Researcher: A phenylalanine on a strand, with both its ring and its backbone within a binder's reach, marks this site on IscA, the Fe-S cluster assembly iron-binding protein from Laceyella.

The target sequence is: MHIEISAGALSRLLEAKPTEEAALRVAAITEGCGCGADVVFEMNWDYVKPDDLVVAVSPALRMVLDRESAQFFGADLAVDWHDRNQAYVLKNKEQIFSNRLLLY

The starting minibinder, of 91 residues, is: MSLEEVKENPDFERPKEAFEVAKEALKEDFSEAVVKVVEWYIDNGYLYSITVLAKYIKDSKDPLIREIMRKAAEVIYEEGYYRKIMQEFLQ

Predicted structure:
């Protein structure tokens, strides 16, 4: 998986990072109906877990995804900052998933 | 949440709840509730959910539905990459 983070998003994520060991978890959570409209996107600090896909997006920031989320997003993922919304943007080359993603 | 309640004040907890209401509203030809669901998705940044819903309403001729989907397409397009399903509403 190729991951891009804009400079504006990266600086804000690093300011919010709670510990040196924390990784940024990005998840696509489905409620199981298979129709697609039930996918929720989340971003939070977490520990690396044994089956995580781990991507070093900078020397100071690792991103982690569980298997299902990595499969959902596919080959690429991008994180940006939306100044007007005061929130993160989550997208890939094909589509935008959210323009109001909050960090918890 | 009933279709009449959605028309007056949409208050969903999750995108799935809103999506089920939109499907029911389409079945009942209650276009105003569909519009309120899409507005709620826009207001909360559930842009992926809009692209999924678009597949169910792509053939709608209802002017209210087409106008709100045009607005949704503009929001999605501002991110620089548009999805084919949404291009139909930009015309």

How do they meet?

Modeller: Every structure and effect here comes from prediction, with no binding measurements behind it. Binder Leu47 and Tyr48, in helix 4, form backbone hydrogen bonds with that phenylalanine, target Phe97. Binder helix 2 lies against target Ala37, Asp38 and Val40. Each candidate makes substitutions in the template, the best binder so far, and they carry forward only if it outranks that template.

Researcher: Would the candidate with leucine 47 to valine and arginine 83 to proline bind less well than the template?

Modeller: Yes, less well, by prediction. Leu47 rests against target Ile96 and Asn99, and loop residue Arg83 against target Gln95. The candidate has no reliable placement. Valine may lack the necessary reach, but the substitutions are not separated.

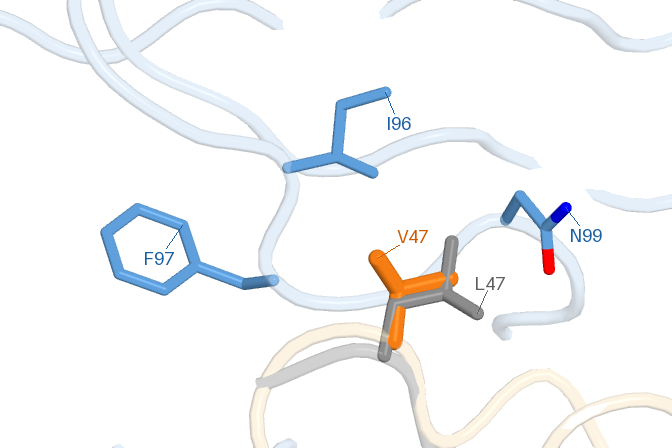
Leucine 47 to valine, old side chain gray and new orange, with target Ile96, Phe97 and Asn99 in blue. In every panel, a dashed line is a polar contact in that particular model; the text goes by what most predictions agree on, which may be fewer bonds.

Researcher: Explain what valine 52 to phenylalanine and arginine 83 to alanine do to binding.

Modeller: They are predicted to impair it. Val52, in helix 4, sits against target Gly36 and Ala37, where a ring might crowd the loop's backbone. The new pose is uncertain, and the alanine could contribute.

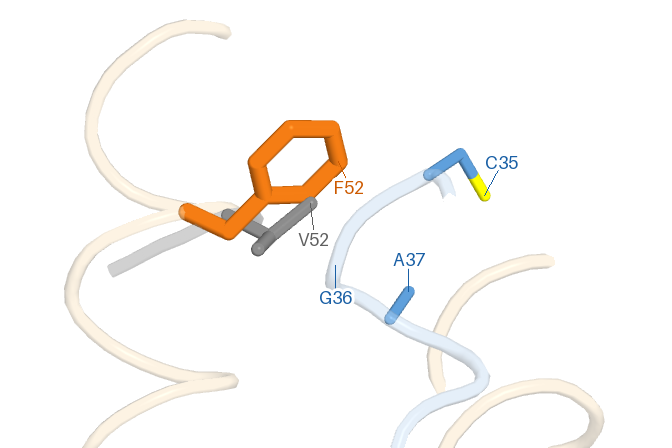
Valine 52 to phenylalanine beside target Cys35, Gly36 and Ala37.

Researcher: Characterise the outcome of leucine 64 to glutamate with arginine 83 to alanine.

Modeller: Impaired predicted binding, with no dependable pose. Leu64, in helix 5, has no steady target contact, so a charge there might disturb the binder's own fold. Alanine also removes most of the side chain that meets target Gln95, leaving the cause open.

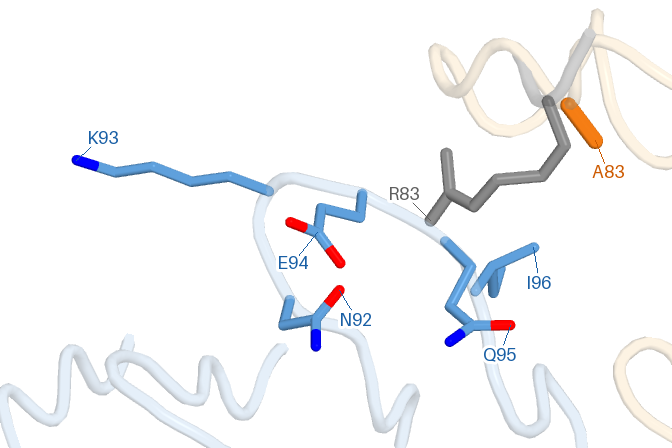
Arginine 83 to alanine near target Glu94, Gln95 and Ile96.

Researcher: Would arginine 14 to lysine with aspartate 43 to tyrosine weaken binding?

Modeller: No, this candidate is expected to bind better and becomes the template. Lys14, in a loop, keeps the salt bridge to target Glu31 and adds packing against it. Tyr43, in helix 3, retains the backbone hydrogen bond to target Arg100, while binder Gly45 gains a backbone bond with target Asn99. Either substitution could be responsible.

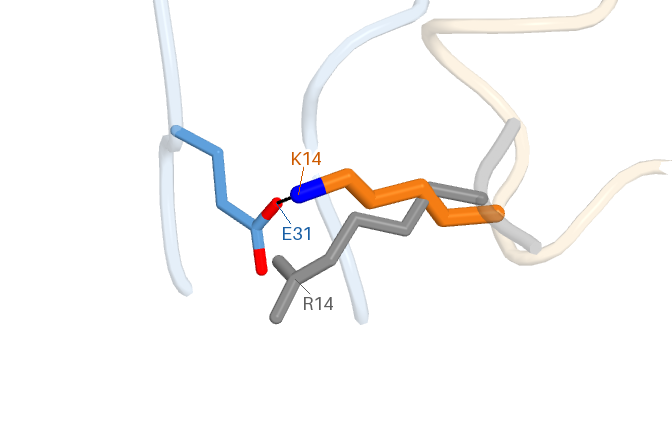
Arginine 14 to lysine beside target Glu31.

Researcher: What do lysine 16 to tryptophan, glycine 45 to leucine and leucine 47 to tryptophan do?

Modeller: They greatly impair modelled binding, leaving no credible pose. In the template, Lys16 in helix 2 meets target Asp38, while loop residue Gly45 and Leu47 follow target Ile96 through Asn99. Added bulk plausibly keeps the backbones apart.

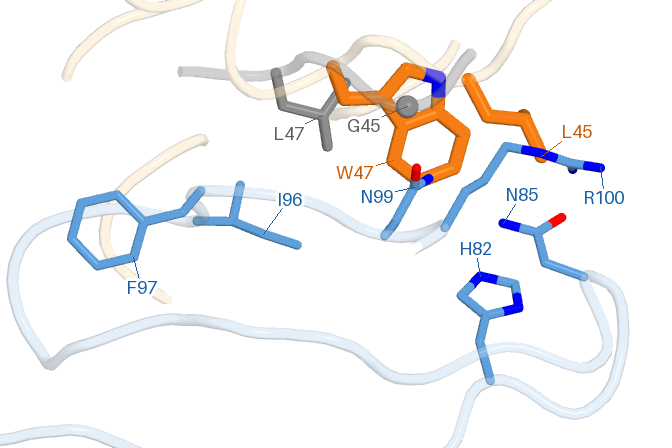
Glycine 45 to leucine and leucine 47 to tryptophan, overlaid on the earlier pose near target Ile96, Phe97 and Asn99.

Researcher: Characterise phenylalanine 19 to isoleucine, tyrosine 43 to glutamine and isoleucine 76 to valine.

Modeller: Much weaker predicted binding. Phe19 covers target Cys35 and Ala37, Tyr43 bonds to target Arg100, and Ile76 grazes target Ile96. Smaller side chains may lose packing at the interface or within the binder, but the new geometry is too uncertain to tell.

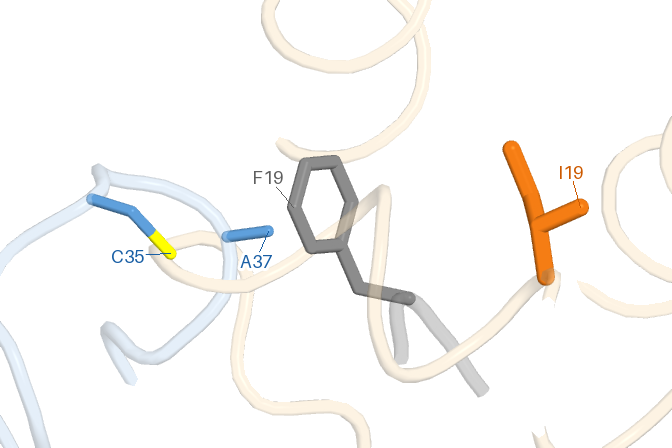
Phenylalanine 19 to isoleucine, overlaid on the earlier pose near target Cys35 and Ala37.

Researcher: Would a candidate with asparagine 44 to tyrosine, tyrosine 48 to valine and valine 52 to isoleucine bind less well?

Modeller: Yes, far less well in the prediction, which settles on no pose. Asn44 only brushes target Arg100, and Val52 meets target Gly36 and Ala37. Tyr48 nestles among target Val39, Phe41, Phe72 and Phe97. Valine probably cannot fill that aromatic pocket, although its effect is not isolated.

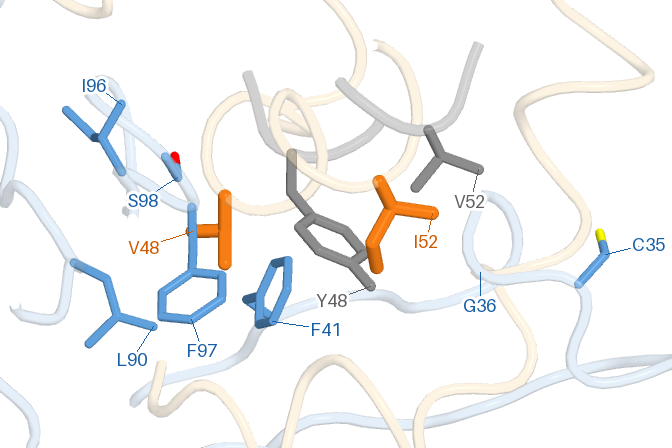
Tyrosine 48 to valine and valine 52 to isoleucine, overlaid on the earlier pose near target Gly36, Phe41 and Phe97.

Researcher: Explain what tyrosine 81 to phenylalanine does.

Modeller: It enhances predicted binding and enters the template. This loop ring still lies against target Lys91, Gln95 and Ile96, and trades target Lys93 for Glu94. Only the hydroxyl is removed, suggesting that a nonpolar ring sits better against the carbon portions of these side chains.

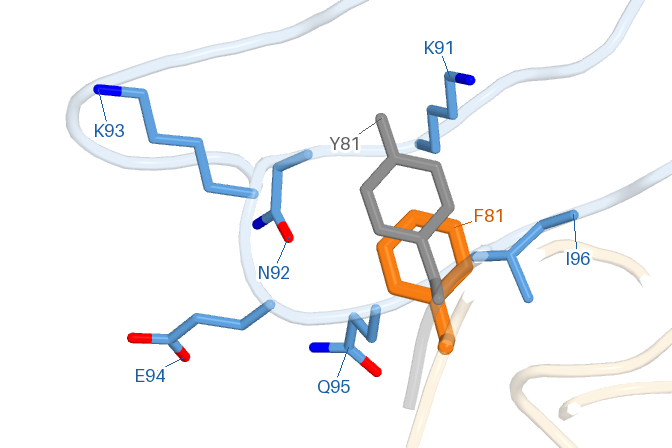
Tyrosine 81 to phenylalanine beside target Lys91 through Ile96.

Researcher: Characterise the outcome of glycine 45 to glutamine.

Modeller: Severely impaired binding, as computed. The Gly45 backbone hydrogen bonds to target Ser98, whereas the candidate cannot be placed reliably. This lone substitution suggests that the loop needs glycine's small size, or its ability to adopt backbone angles that strain other residues.

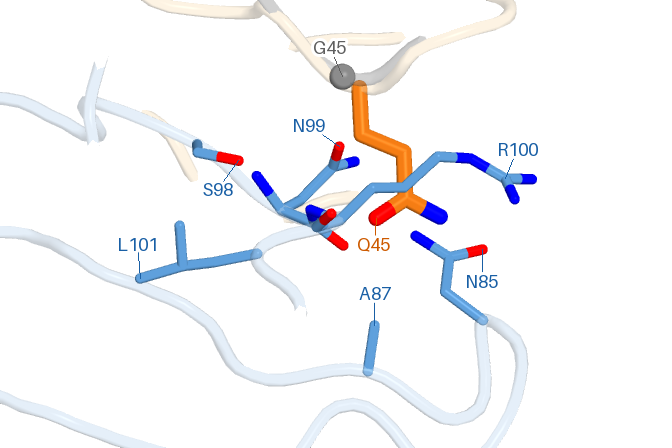
Glycine 45 to glutamine, overlaid on the earlier pose near target Ser98, Asn99 and Arg100.

Researcher: Would tyrosine 43 to glutamine, leucine 47 to glutamine and glutamate 79 to threonine weaken binding?

Modeller: Yes, predicted binding is far weaker and the pose unresolved. In the template, Tyr43 bonds to target Arg100, Leu47 covers target Ile96, and Glu79 in helix 5 hydrogen bonds to target His82 and Asn99. Gln47 may be too polar for its place, and Thr79 too short.

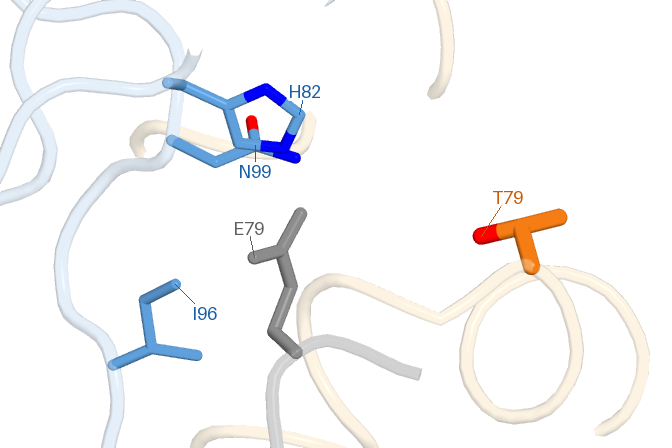
Glutamate 79 to threonine, overlaid on the earlier pose near target His82, Ile96 and Asn99.

Researcher: Explain what lysine 16 to asparagine and tyrosine 56 to methionine do.

Modeller: They sharply impair expected binding, with no trustworthy placement. Lys16 lies along target Asp38 and hydrogen bonds to the backbone of target Glu31, which asparagine may not reach. Tyr56 lacks a steady target contact but might support helix 4.

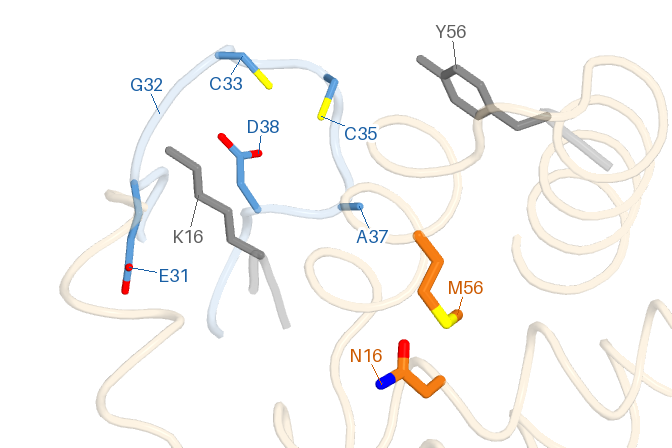
Lysine 16 to asparagine and tyrosine 56 to methionine, overlaid on the earlier pose near target Glu31, Cys35 and Asp38.

Researcher: Characterise lysine 14 to arginine, tyrosine 46 to histidine and lysine 55 to glutamate.

Modeller: Improved predicted binding, so all are kept. The restored Arg14 leans on target Val40 instead of bridging to target Glu31. His46 skims target Phe97 as the tyrosine does, and position 55 makes no lasting contact either way. These contacts do not explain the gain.

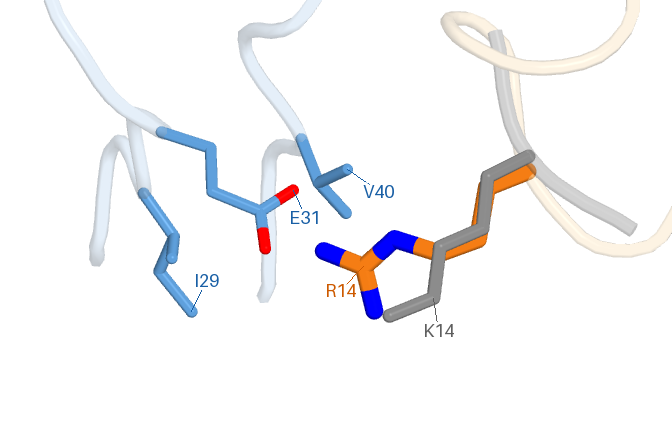
Lysine 14 to arginine near target Ile29, Glu31 and Val40.

Researcher: Would the candidate with asparagine 44 to alanine and leucine 47 to histidine bind less well?

Modeller: Yes, much less well as modelled, and its position is uncertain. Asn44 hardly reaches target Arg100, so the likelier cause is a polar ring replacing leucine against target Ile96, right beside the backbone pairing with target Phe97.

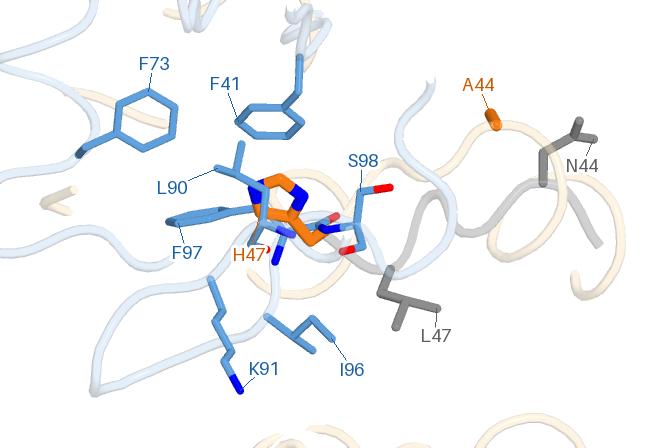
Leucine 47 to histidine and asparagine 44 to alanine, overlaid on the earlier pose near target Ile96, Phe97 and Ser98.

Researcher: What do tyrosine 43 to aspartate and phenylalanine 81 to glutamine do?

Modeller: They impair computed binding. Asp43 keeps the backbone bond to target Arg100. Gln81 hydrogen bonds to the backbone of target Gln95 but loses the ring's contacts with target Lys91 and Glu94. Binder Pro15 and Lys16 gain contacts with target Val40 and Glu31, respectively. The additions apparently cannot make up for losing the aromatic side chains.

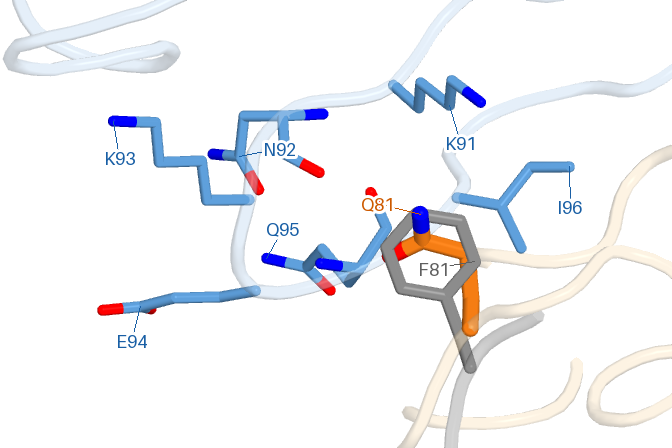
Phenylalanine 81 to glutamine beside target Lys91 through Ile96.

Researcher: Characterise leucine 47 to valine with glutamate 79 to asparagine.

Modeller: Greatly impaired predicted binding, without a convincing pose. Leu47 and Glu79 both press against target Ile96 and Asn99, so shortening them together may uncover that patch. Asparagine could also miss the hydrogen bond to target His82.

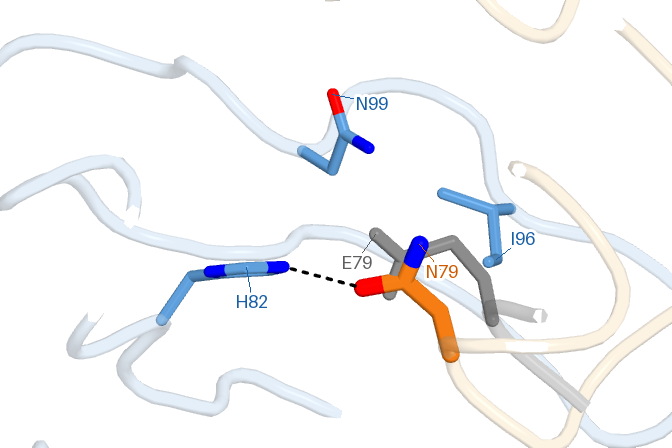
Glutamate 79 to asparagine near target His82, Ile96 and Asn99.

Researcher: Would tyrosine 48 to glutamine with phenylalanine 81 to glutamine weaken binding?

Modeller: Yes, drastically, according to the prediction. Tyr48's ring leaves the pocket by target Phe41 and Phe72, Phe81's leaves target Lys91, and no clear pose emerges. The earlier Gln81 candidate keeps its pose, which points toward Tyr48 as the larger loss.

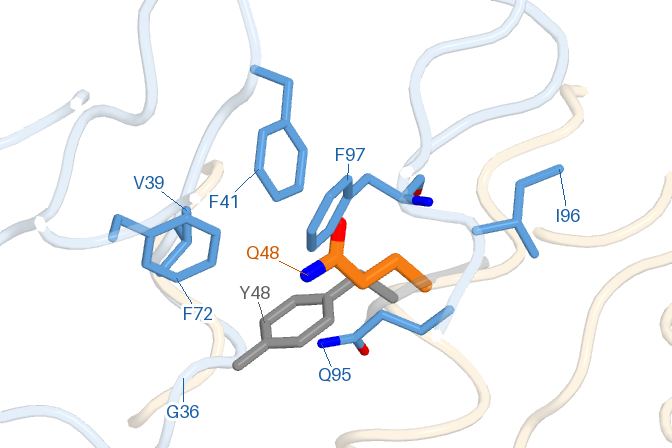
Tyrosine 48 to glutamine, overlaid on the earlier pose near target Val39, Phe41, Phe72 and Phe97.

Researcher: Explain what glycine 45 to leucine and glutamate 79 to asparagine do.

Modeller: They strongly impair modelled binding and leave the placement in doubt. Gly45 bonds through its backbone to target Ser98 and Asn99, and Glu79 bonds to target His82 and Asn99. The result fits a need for glycine, though asparagine may add to the loss.

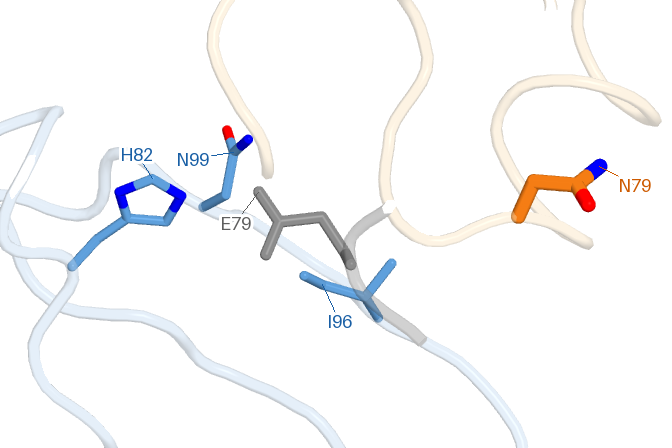
Glutamate 79 to asparagine, overlaid on the earlier pose near target His82, Ile96 and Asn99.

Researcher: Characterise glutamate 24 to lysine with arginine 83 to proline.

Modeller: Improved predicted binding, and both join the template. Pro83 gives up arginine's hydrogen bond and packing with target Gln95, while position 24, in helix 2, has no steady contact before or after. The contacts offer no explanation, though proline might stiffen the loop. Its acceptance here makes Val47 the likelier problem in their earlier pairing.

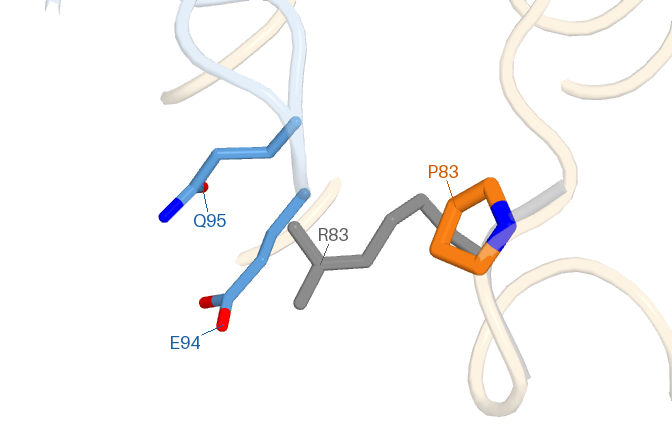
Arginine 83 to proline near target Glu94 and Gln95.

Researcher: Would a candidate with lysine 7 to arginine, asparagine 44 to tryptophan and glutamate 74 to isoleucine bind less well?

Modeller: No, it is predicted to bind better and becomes the template. Trp44, like asparagine, only brushes target Arg100. Positions 7 and 74, in helices 1 and 5, still make no persistent target contact, so the source of the gain is unclear.

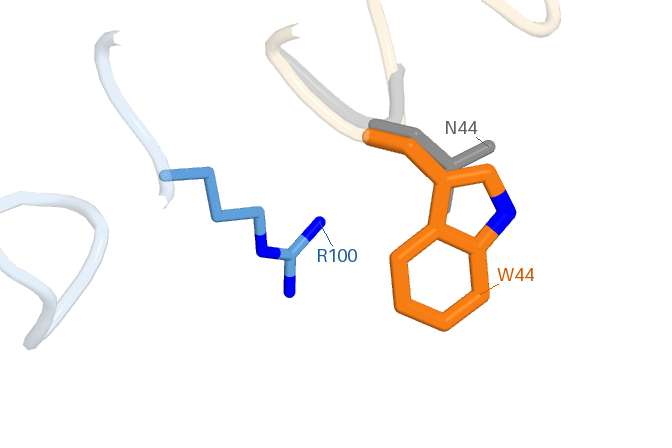
Asparagine 44 to tryptophan beside target Arg100.

Researcher: Which design is best overall?

Modeller: That candidate, whose predicted binding is far better than the starting design's and whose interface is confidently modelled.

Its sequence is: MSLEEVRENPDFERPKEAFEVAKKALKEDFSEAVVKVVEWYIYWGHLYSITVLAEYIKDSKDPLIREIMRKAAIVIYEEGFYPKIMQEFLQ

It carries Arg7, Lys24, Tyr43, Trp44, His46, Glu55, Ile74, Phe81 and Pro83. Position 14 is back to arginine, again forming a salt bridge with target Glu31.

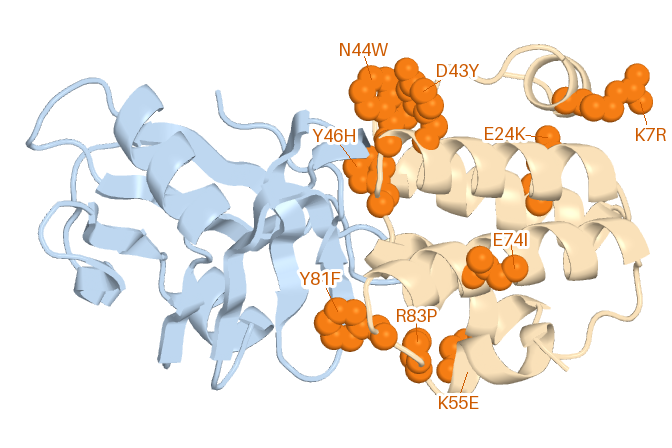
The final complex, target pale blue and binder pale orange, with side chains that differ from the start as orange spheres.

Researcher: What does this target want from a binder?

Modeller: The predictions favor a binder backbone that hydrogen bonds along target Phe97 to Arg100. That segment does best with glycine at 45, leucine at 47 against target Ile96, and tyrosine at 48 in the aromatic pocket. Phenylalanine is preferred at binder position 81, and glutamate at 79 reaches target His82 and Asn99. Binder Arg14, Pro15, Lys16, Phe19 and a compact Val52 supply charge and packing along target Glu31 to Val40.

The predictions argue against adding a side chain at binder position 45, resizing Leu47 or making it polar, removing the ring at 48 or 81, and shortening Glu79. Only the preferences for Gly45 and for Phe81 over tyrosine rest on lone substitutions; the rest are inferred from contacts and combined changes.